Changing a nanobody against YciH, one residue at a time

The target is the bacterial stress response translation initiation inhibitor YciH: MASRTVYSTAHGRICPRCGWPDANCQCSSNRPANEPLPSRIVAKLRMEKKGRGGKMVTVIDGLPRNDEFLKELAHELKRSCGTGGTVIGGGIELRGDLRDRLREVLAQKGFTVKG

The starting nanobody, numbered sequentially along its chain, is: QVQLVESGGGLVQAGDSLRLSCAASGRGVSDLDFAWFRQAPGKEREFVAAISRLGYFTYYADSVRGRFTISKDNAKNTVNLRMNSLKSEDTAIYYCAAERDIDVLGARGPEDWAYWGQGTQVTVSS

Predicted starting complex, target first:
């Protein structure tokens, strides 16, 4: 099921739900995400390079869009992995190549881990 | 600055259920990680269960998994331990513990936790 994007010559793409430009969309940015948690959570791991120096980060995707859950999970993972990181648009980014460690930690927390 | 008071202990029969409560004051339960430990006579204090700040992650010792459930009640500012299918080996003093910033998954020793209650006795008769 796909959202229909509308277009305005003055503002580019327009969110069909709220009528603001996509860059200023108020549908999701003004409300905390509170998606109910499924009984089994899938975590998808991948590596990315960030910044001019190509610094490696591990990204955890596929997570429920629940701001409190993501905040708590990120806190737990930074503590368990001894690194910095942040919530990014429904995922979590941790500094370094942490895939092996994250497979272990997330499995112990009850996640199904892919990647 | 955090006070923890356990309640709900008592004498029960094997197979019974019991609910322990840990009342926190000085801080909200959503600001702290919590654990239950227990100490049987002549034994070391051992980990039972833990719950993360917002309650999304819970952890259990293998000996209680499937029988015990840890939970938080934000409205009452309590952390609870529901104990089902009790056995004589569950007889112990049960302690509530809390910490501000702990790796809940890895914090299995009593020395990892800063705040403690005075304990509540659970005795399971056969």
């Amino acid at each position: 099921m796909a959202s229909r994007t509308v277009y305005s010559t003055a503002h580019g793409r327009i969110c069909p739900r709220c009528g603001w430009p996509d860059a200023n969309c108020q549908c999701s940015s003004n409300r905390p995400a509170n998606e109910p948690l499924p009984s089994r959570i899938v975590a998808k791991l991948r590596m990315e390079k960030k910044g001019r120096g190509g610094k490696m980060v591990t990204v955890i995707d596929g997570l429920p869009r629940n701001d409190e859950f993501l905040k708590e999970l990120a806190h737990e993972l930074k503590r368990s992995c001894g690194t910095g990181g942040t919530v990014i648009g429904g995922g979590i980014e941790l500094r370094g190549d942490l895939r092996d460690r994250l497979r272990e930690v997330l499995a112990q927390k009850g996640f199904t881990v892919k990647g | 600055q955090v006070q923890l008071v356990e309640s709900g202990g008592g004498l029960v029969q094997a197979g019974d259920s019991l609910r322990l409560s840990c009342a926190a004051s000085g801080r909200g339960v959503s600001d702290l990680d919590f654990a239950w430990f227990r100490q049987a006579p002549g034994k070391e204090r051992e980990f039972v269960a833990a719950i993360s700040r917002l309650g999304y992650f819970t952890y259990y010792a293998d000996s209680v998994r499937g029988r015990f459930t840890i939970s938080k009640d934000n409205a009452k500012n309590t952390v609870n331990l529901r104990m089902n299918s009790l056995k004589s080996e569950d007889t112990a003093i049960y302690y509530c513990a809390a910490e501000r910033d702990i790796d809940v998954l890895g914090a299995r020793g009593p020395e990892d936790w800063a705040y403690w209650g005075q304990g509540t006795q659970v005795t399971v008769s056969s």

All structures and outcomes here are computed rather than measured, with each effect judged by comparing predicted interfaces.

What does F57T, in the nanobody's CDR2 loop, do to the starting design?

Prediction: Computed binding goes down sharply. F57 rests against the target's F69, E72, L73, E76, K109 and F111, while the threonine version finds no reliable docking position. A small, polar side chain probably cannot cover the hydrophobic center of this patch. The starting design remains the current lead.

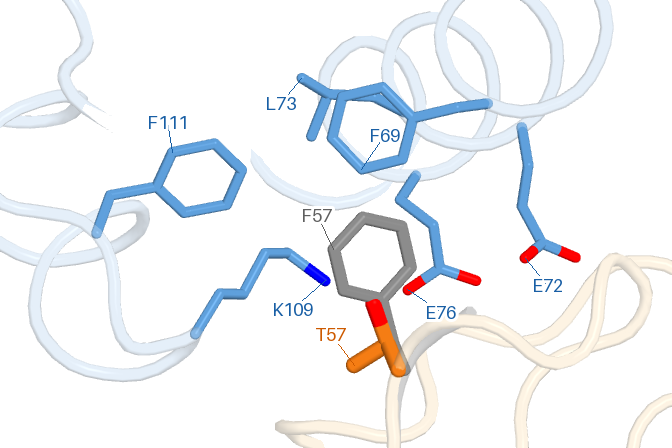
F57T is overlaid on the earlier pose, with the old side chain gray, the new one orange and target residues, including F69, L73 and F111, blue. Dashes in these pictures mark polar contacts in a single prediction; the text counts only contacts that most of the models share.

How does I102G, in CDR3, fare?

Prediction: It is predicted to improve binding, and this design becomes the current lead. Isoleucine and glycine both only graze the target's R79, so the contacts do not explain the gain. The loop may settle more easily with less bulk and a more flexible backbone.

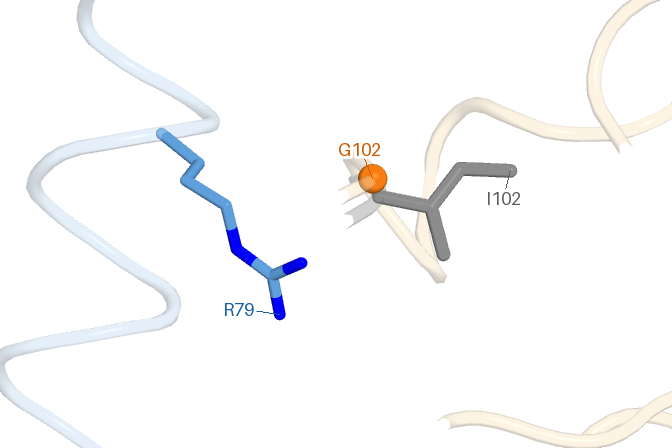
I102G is shown beside target R79.

What happens when R53A shortens an arginine in CDR2?

Prediction: Predicted affinity falls, so R53 stays. Alanine keeps the backbone hydrogen bond to target E72 and removes a positive charge near target R79, while the nanobody's L105 gains contact with target K109. These shifts look harmless or helpful, which leaves the loss unexplained.

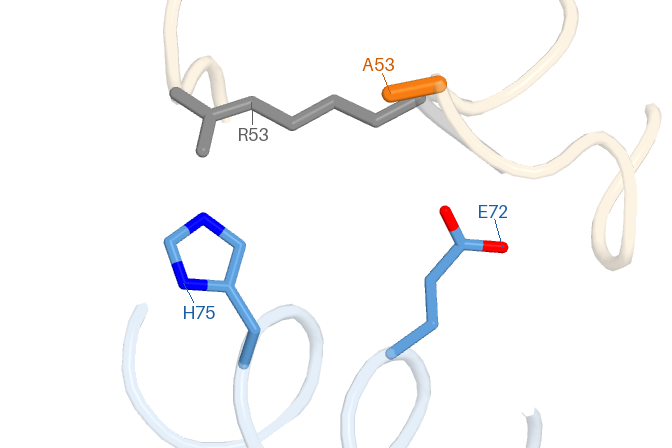
R53A appears with target E72 and H75.

What about V104K, which adds a positive charge to CDR3?

Prediction: The change is predicted to be severely damaging and is dropped. Valine only brushes target E76. Lysine might seem a natural partner for that acid, yet the design has no convincing bound arrangement. One possible cause is repulsion from the target's nearby R79.

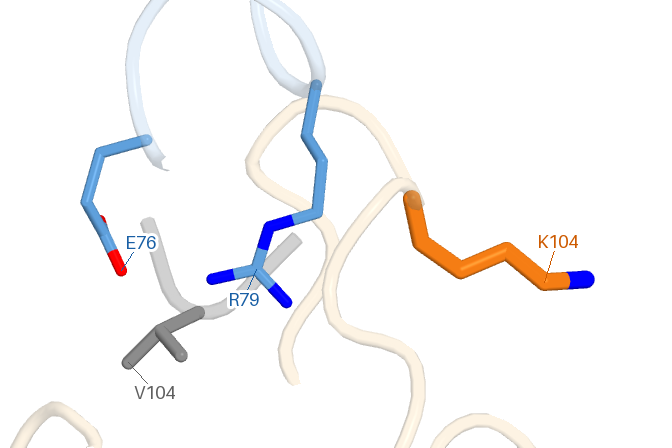
V104K is placed on the earlier pose near target E76 and R79.

How does the current lead respond to F57G?

Prediction: Computed binding drops steeply, and the change is discarded. Glycine leaves nothing to fill the ring's place against target F69, L73 and F111, and the nanobody can no longer be placed with confidence. As with threonine, lost hydrophobic packing is the likely reason.

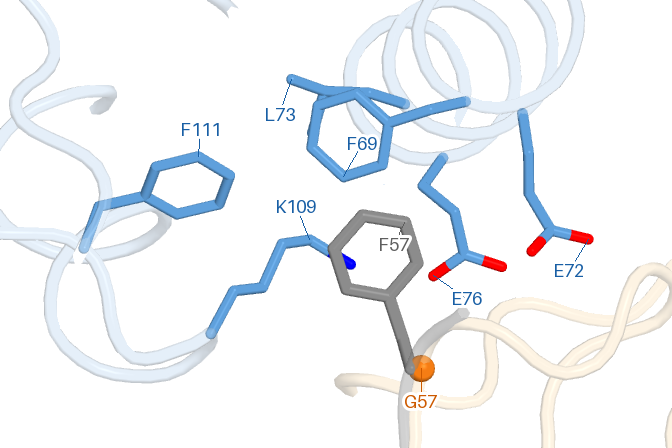
F57G is overlaid on the earlier pose among target residues including F69, L73 and F111.

What follows from S52G, a small change in CDR2?

Prediction: It is predicted to impair binding greatly, so serine is kept. S52 forms a hydrogen bond with target E72, and with glycine the docking becomes uncertain. The hydroxyl may help hold E72 where the neighboring CDR2 backbone can also bond to it, and glycine may loosen the loop as well.

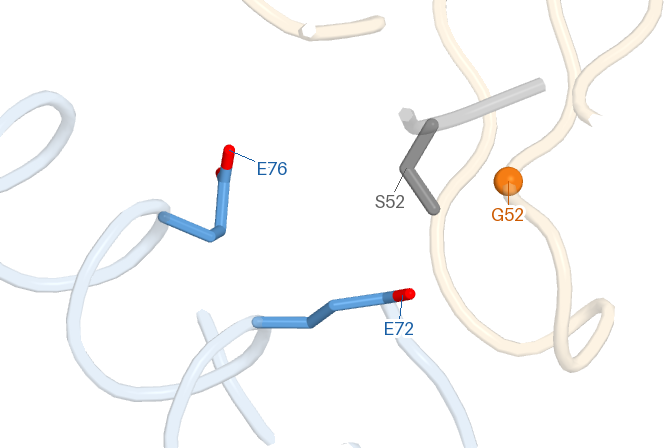
S52G is shown with target E72 and E76.

What does D103M do in CDR3?

Prediction: Predicted affinity falls a long way, and aspartate stays. D103 makes a hydrogen bond to target S80, whereas the methionine design yields no dependable complex. A longer, nonpolar side chain is presumably a poor substitute for a carboxylate facing a hydroxyl.

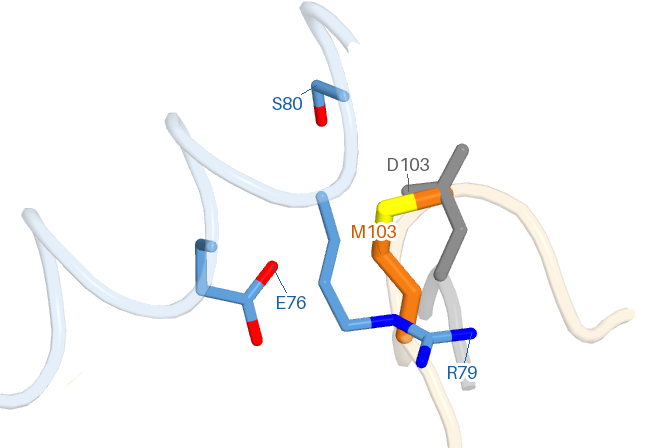
D103M appears with target E76, R79 and S80.

And D101G, at another CDR3 aspartate?

Prediction: Computed binding goes down heavily, leaving the current lead in place. The nanobody's D101 lies against target R79 and forms a salt bridge with it. Glycine makes only glancing contact with target H75, and the nanobody's D103 ends up near the similarly charged target E76. Losing an attraction while gaining a repulsion plausibly accounts for the result.

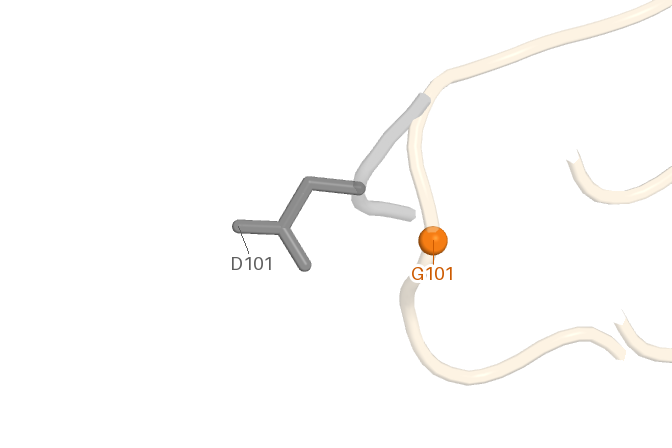
D101G is shown with the old nanobody laid onto the new pose.

What comes of Y59W, which exchanges one aromatic ring for another in CDR2?

Prediction: The swap is predicted to be highly damaging and is not kept. In the current lead, Y59 forms hydrogen bonds with target E76 and K109 and leans against that lysine. With tryptophan, no clear binding position emerges. Its larger ring lacks the hydroxyl and probably cannot reproduce those bonds.

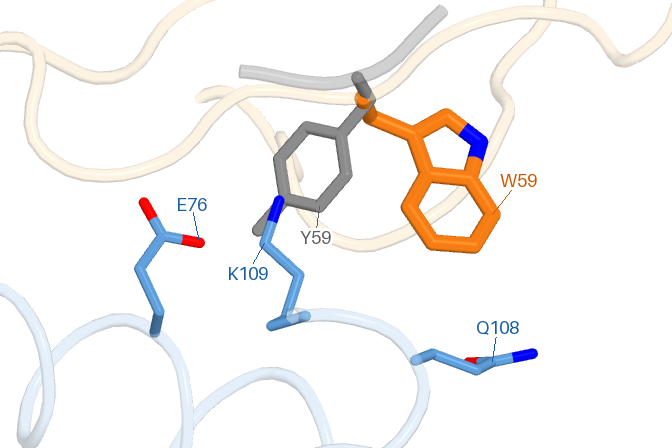
Y59W is drawn with target E76, Q108 and K109.

What if CDR3 position 102 changes again, through G102R?

Prediction: Predicted affinity falls sharply, so glycine carries forward. G102 makes only faint contact with target R79, and the arginine design has no trustworthy fit. Arginine restores bulk and adds a positive charge near R79, either of which could hurt. Together with I102G, this suggests that the position favors a small residue.

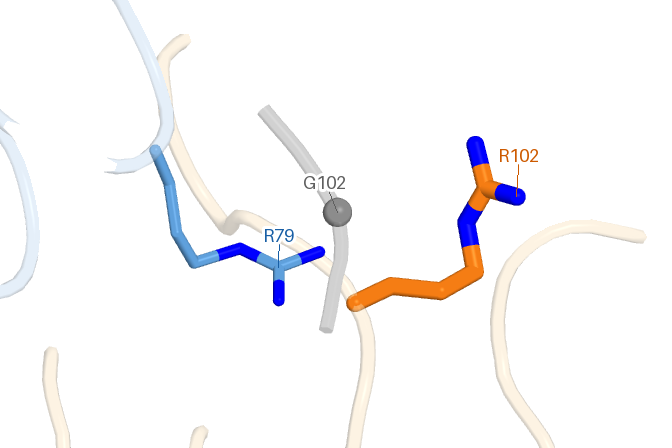
G102R is shown beside target R79.

How does G106Y, which adds a ring to CDR3, turn out?

Prediction: Computed binding goes up markedly, making I102G+G106Y the current lead. G106 has no consistent contact with the target, while tyrosine lightly touches the target's S80, R101, E104, V105 and Q108. The nanobody's L105 also gains packing against target K109. The ring may broaden the interface and help seat its neighbor, though such light contacts only partly explain so large a gain.

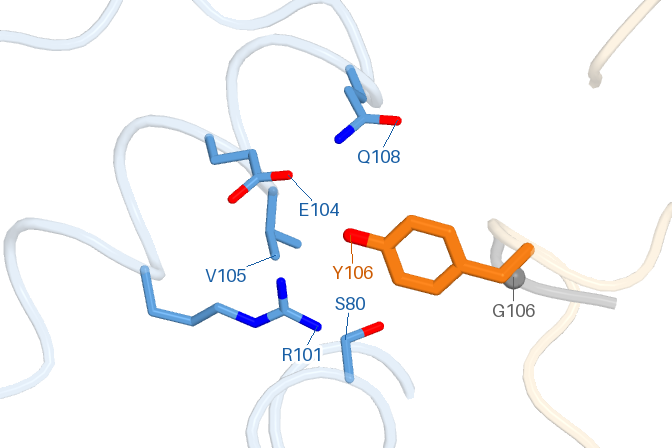
G106Y appears with target S80, R101, E104, V105 and Q108.

On this background, what is the effect of Y59R in CDR2?

Prediction: It is predicted to impair binding severely, and tyrosine stays. Y59 has a hydrogen bond to target K109, but arginine leaves the nanobody's placement unresolved. Like tryptophan, it lacks tyrosine's hydroxyl, and its charge may also repel the lysine.

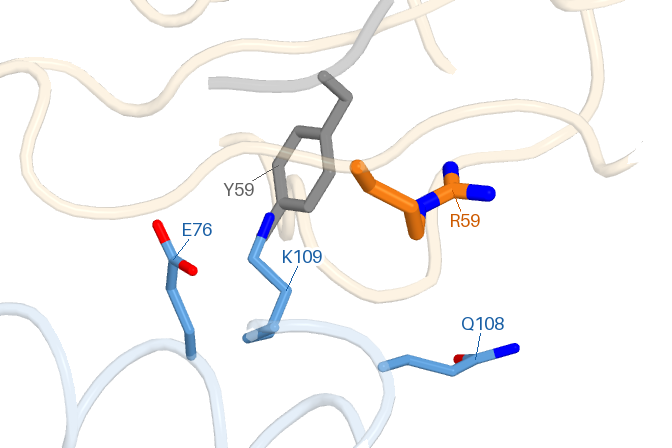
Y59R is drawn with target E76, Q108 and K109.

What does Y56A do at the other CDR2 tyrosine?

Prediction: Computed binding goes far down, and the change is set aside. Y56 lies across the target's L37, E68, F69 and E72, with a hydrogen bond to E68 and a backbone hydrogen bond to E72. The alanine design does not dock reliably. Alanine could in principle keep the backbone bond, so the missing side chain is the likelier cause.

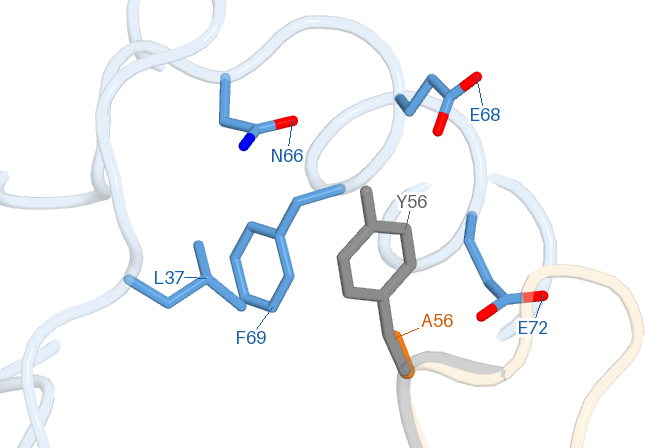
Y56A is overlaid on the earlier pose with target L37, N66, E68, F69 and E72.

How does F57I, which keeps this CDR2 position hydrophobic, compare with the current lead?

Prediction: Predicted affinity falls steeply, so F57 remains. Phenylalanine's fit against target F69, L73 and F111 gives way to an uncertain complex. Hydrophobicity alone seems insufficient, perhaps because branched isoleucine lacks the reach and flat face of the ring.

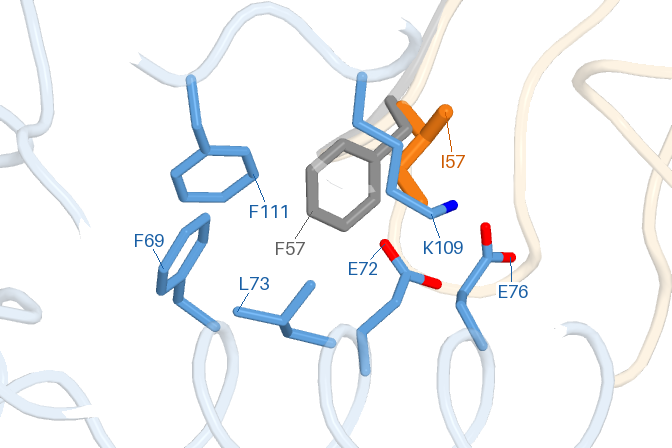
F57I is placed on the earlier pose among target residues including F69, L73 and F111.

And F57Y, which adds a hydroxyl to that ring?

Prediction: This too is predicted to be very damaging and is left behind. Tyrosine retains the ring that meets target F69, L73 and F111, yet no convincing binding mode appears. The hydroxyl may be crowded, or buried without a partner. All the substitutions tried here point to a site closely matched to phenylalanine.

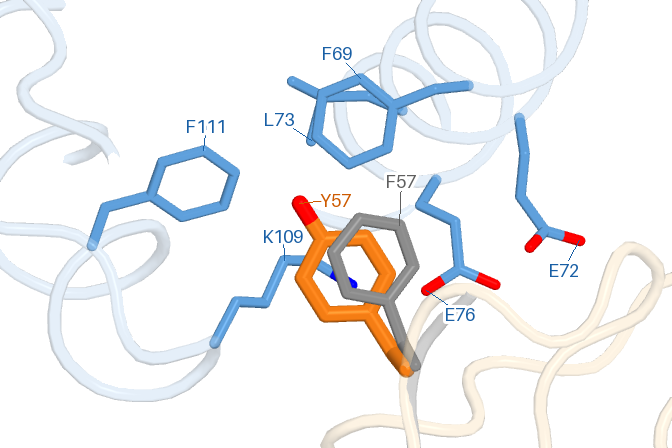
F57Y is overlaid on the earlier pose with target residues including F69, L73 and F111.

What happens with Y56G in CDR2?

Prediction: Computed binding goes down drastically, and the current lead is unchanged. Glycine removes both the ring that covers target L37 and F69 and the side-chain bond to target E68, and the bound position becomes doubtful. Since alanine fares similarly, losing the tyrosine probably matters more than glycine's added flexibility.

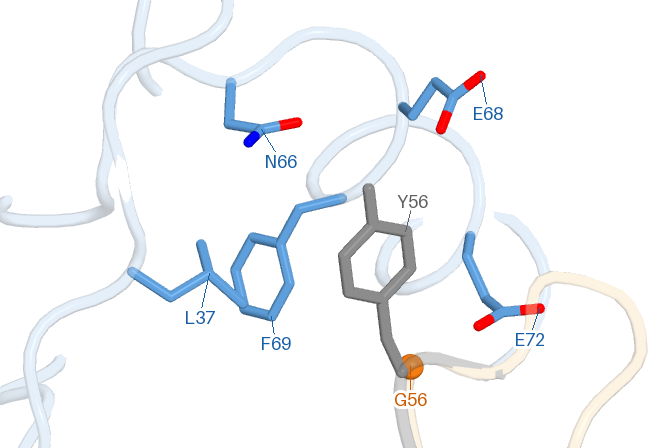
Y56G is placed on the earlier pose with target L37, N66, E68, F69 and E72.

The best design overall is I102G+G106Y, with a confidently modelled interface and predicted binding far above that of the start. Its sequence is: QVQLVESGGGLVQAGDSLRLSCAASGRGVSDLDFAWFRQAPGKEREFVAAISRLGYFTYYADSVRGRFTISKDNAKNTVNLRMNSLKSEDTAIYYCAAERDGDVLYARGPEDWAYWGQGTQVTVSS

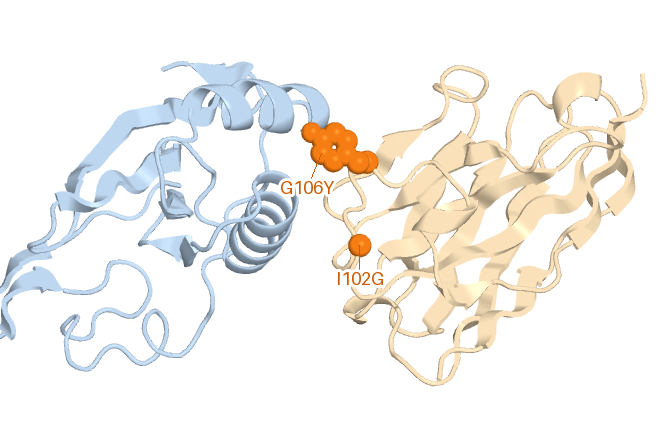
The final complex shows the target in pale blue and the nanobody in pale orange, with I102G+G106Y marked by orange spheres.

For this face of YciH, the predictions favor an aromatic CDR2 with specific side chains. Phenylalanine at 57 covers the patch around target F69, L73 and F111. Tyrosine at 56 combines packing with a hydrogen bond to target E68, and tyrosine at 59 bonds to target K109. Serine at 52 joins the backbone of residues 53 to 56 in holding target E72. Arginine is preferred to alanine at 53, for reasons the contacts leave open.

In CDR3, the predictions favor aspartates at 101 and 103, facing target R79 and S80 respectively, along with glycine at 102 and tyrosine at 106. The nanobody's L105 rests on the target's V105, Q108 and K109, though no design tests a replacement. The changes they weigh against are trimming or swapping the CDR2 rings, removing the polar side chains at 52, 101 and 103, and placing long, positively charged residues at nanobody positions 59, 102 or 104, near the target's own K109 and R79.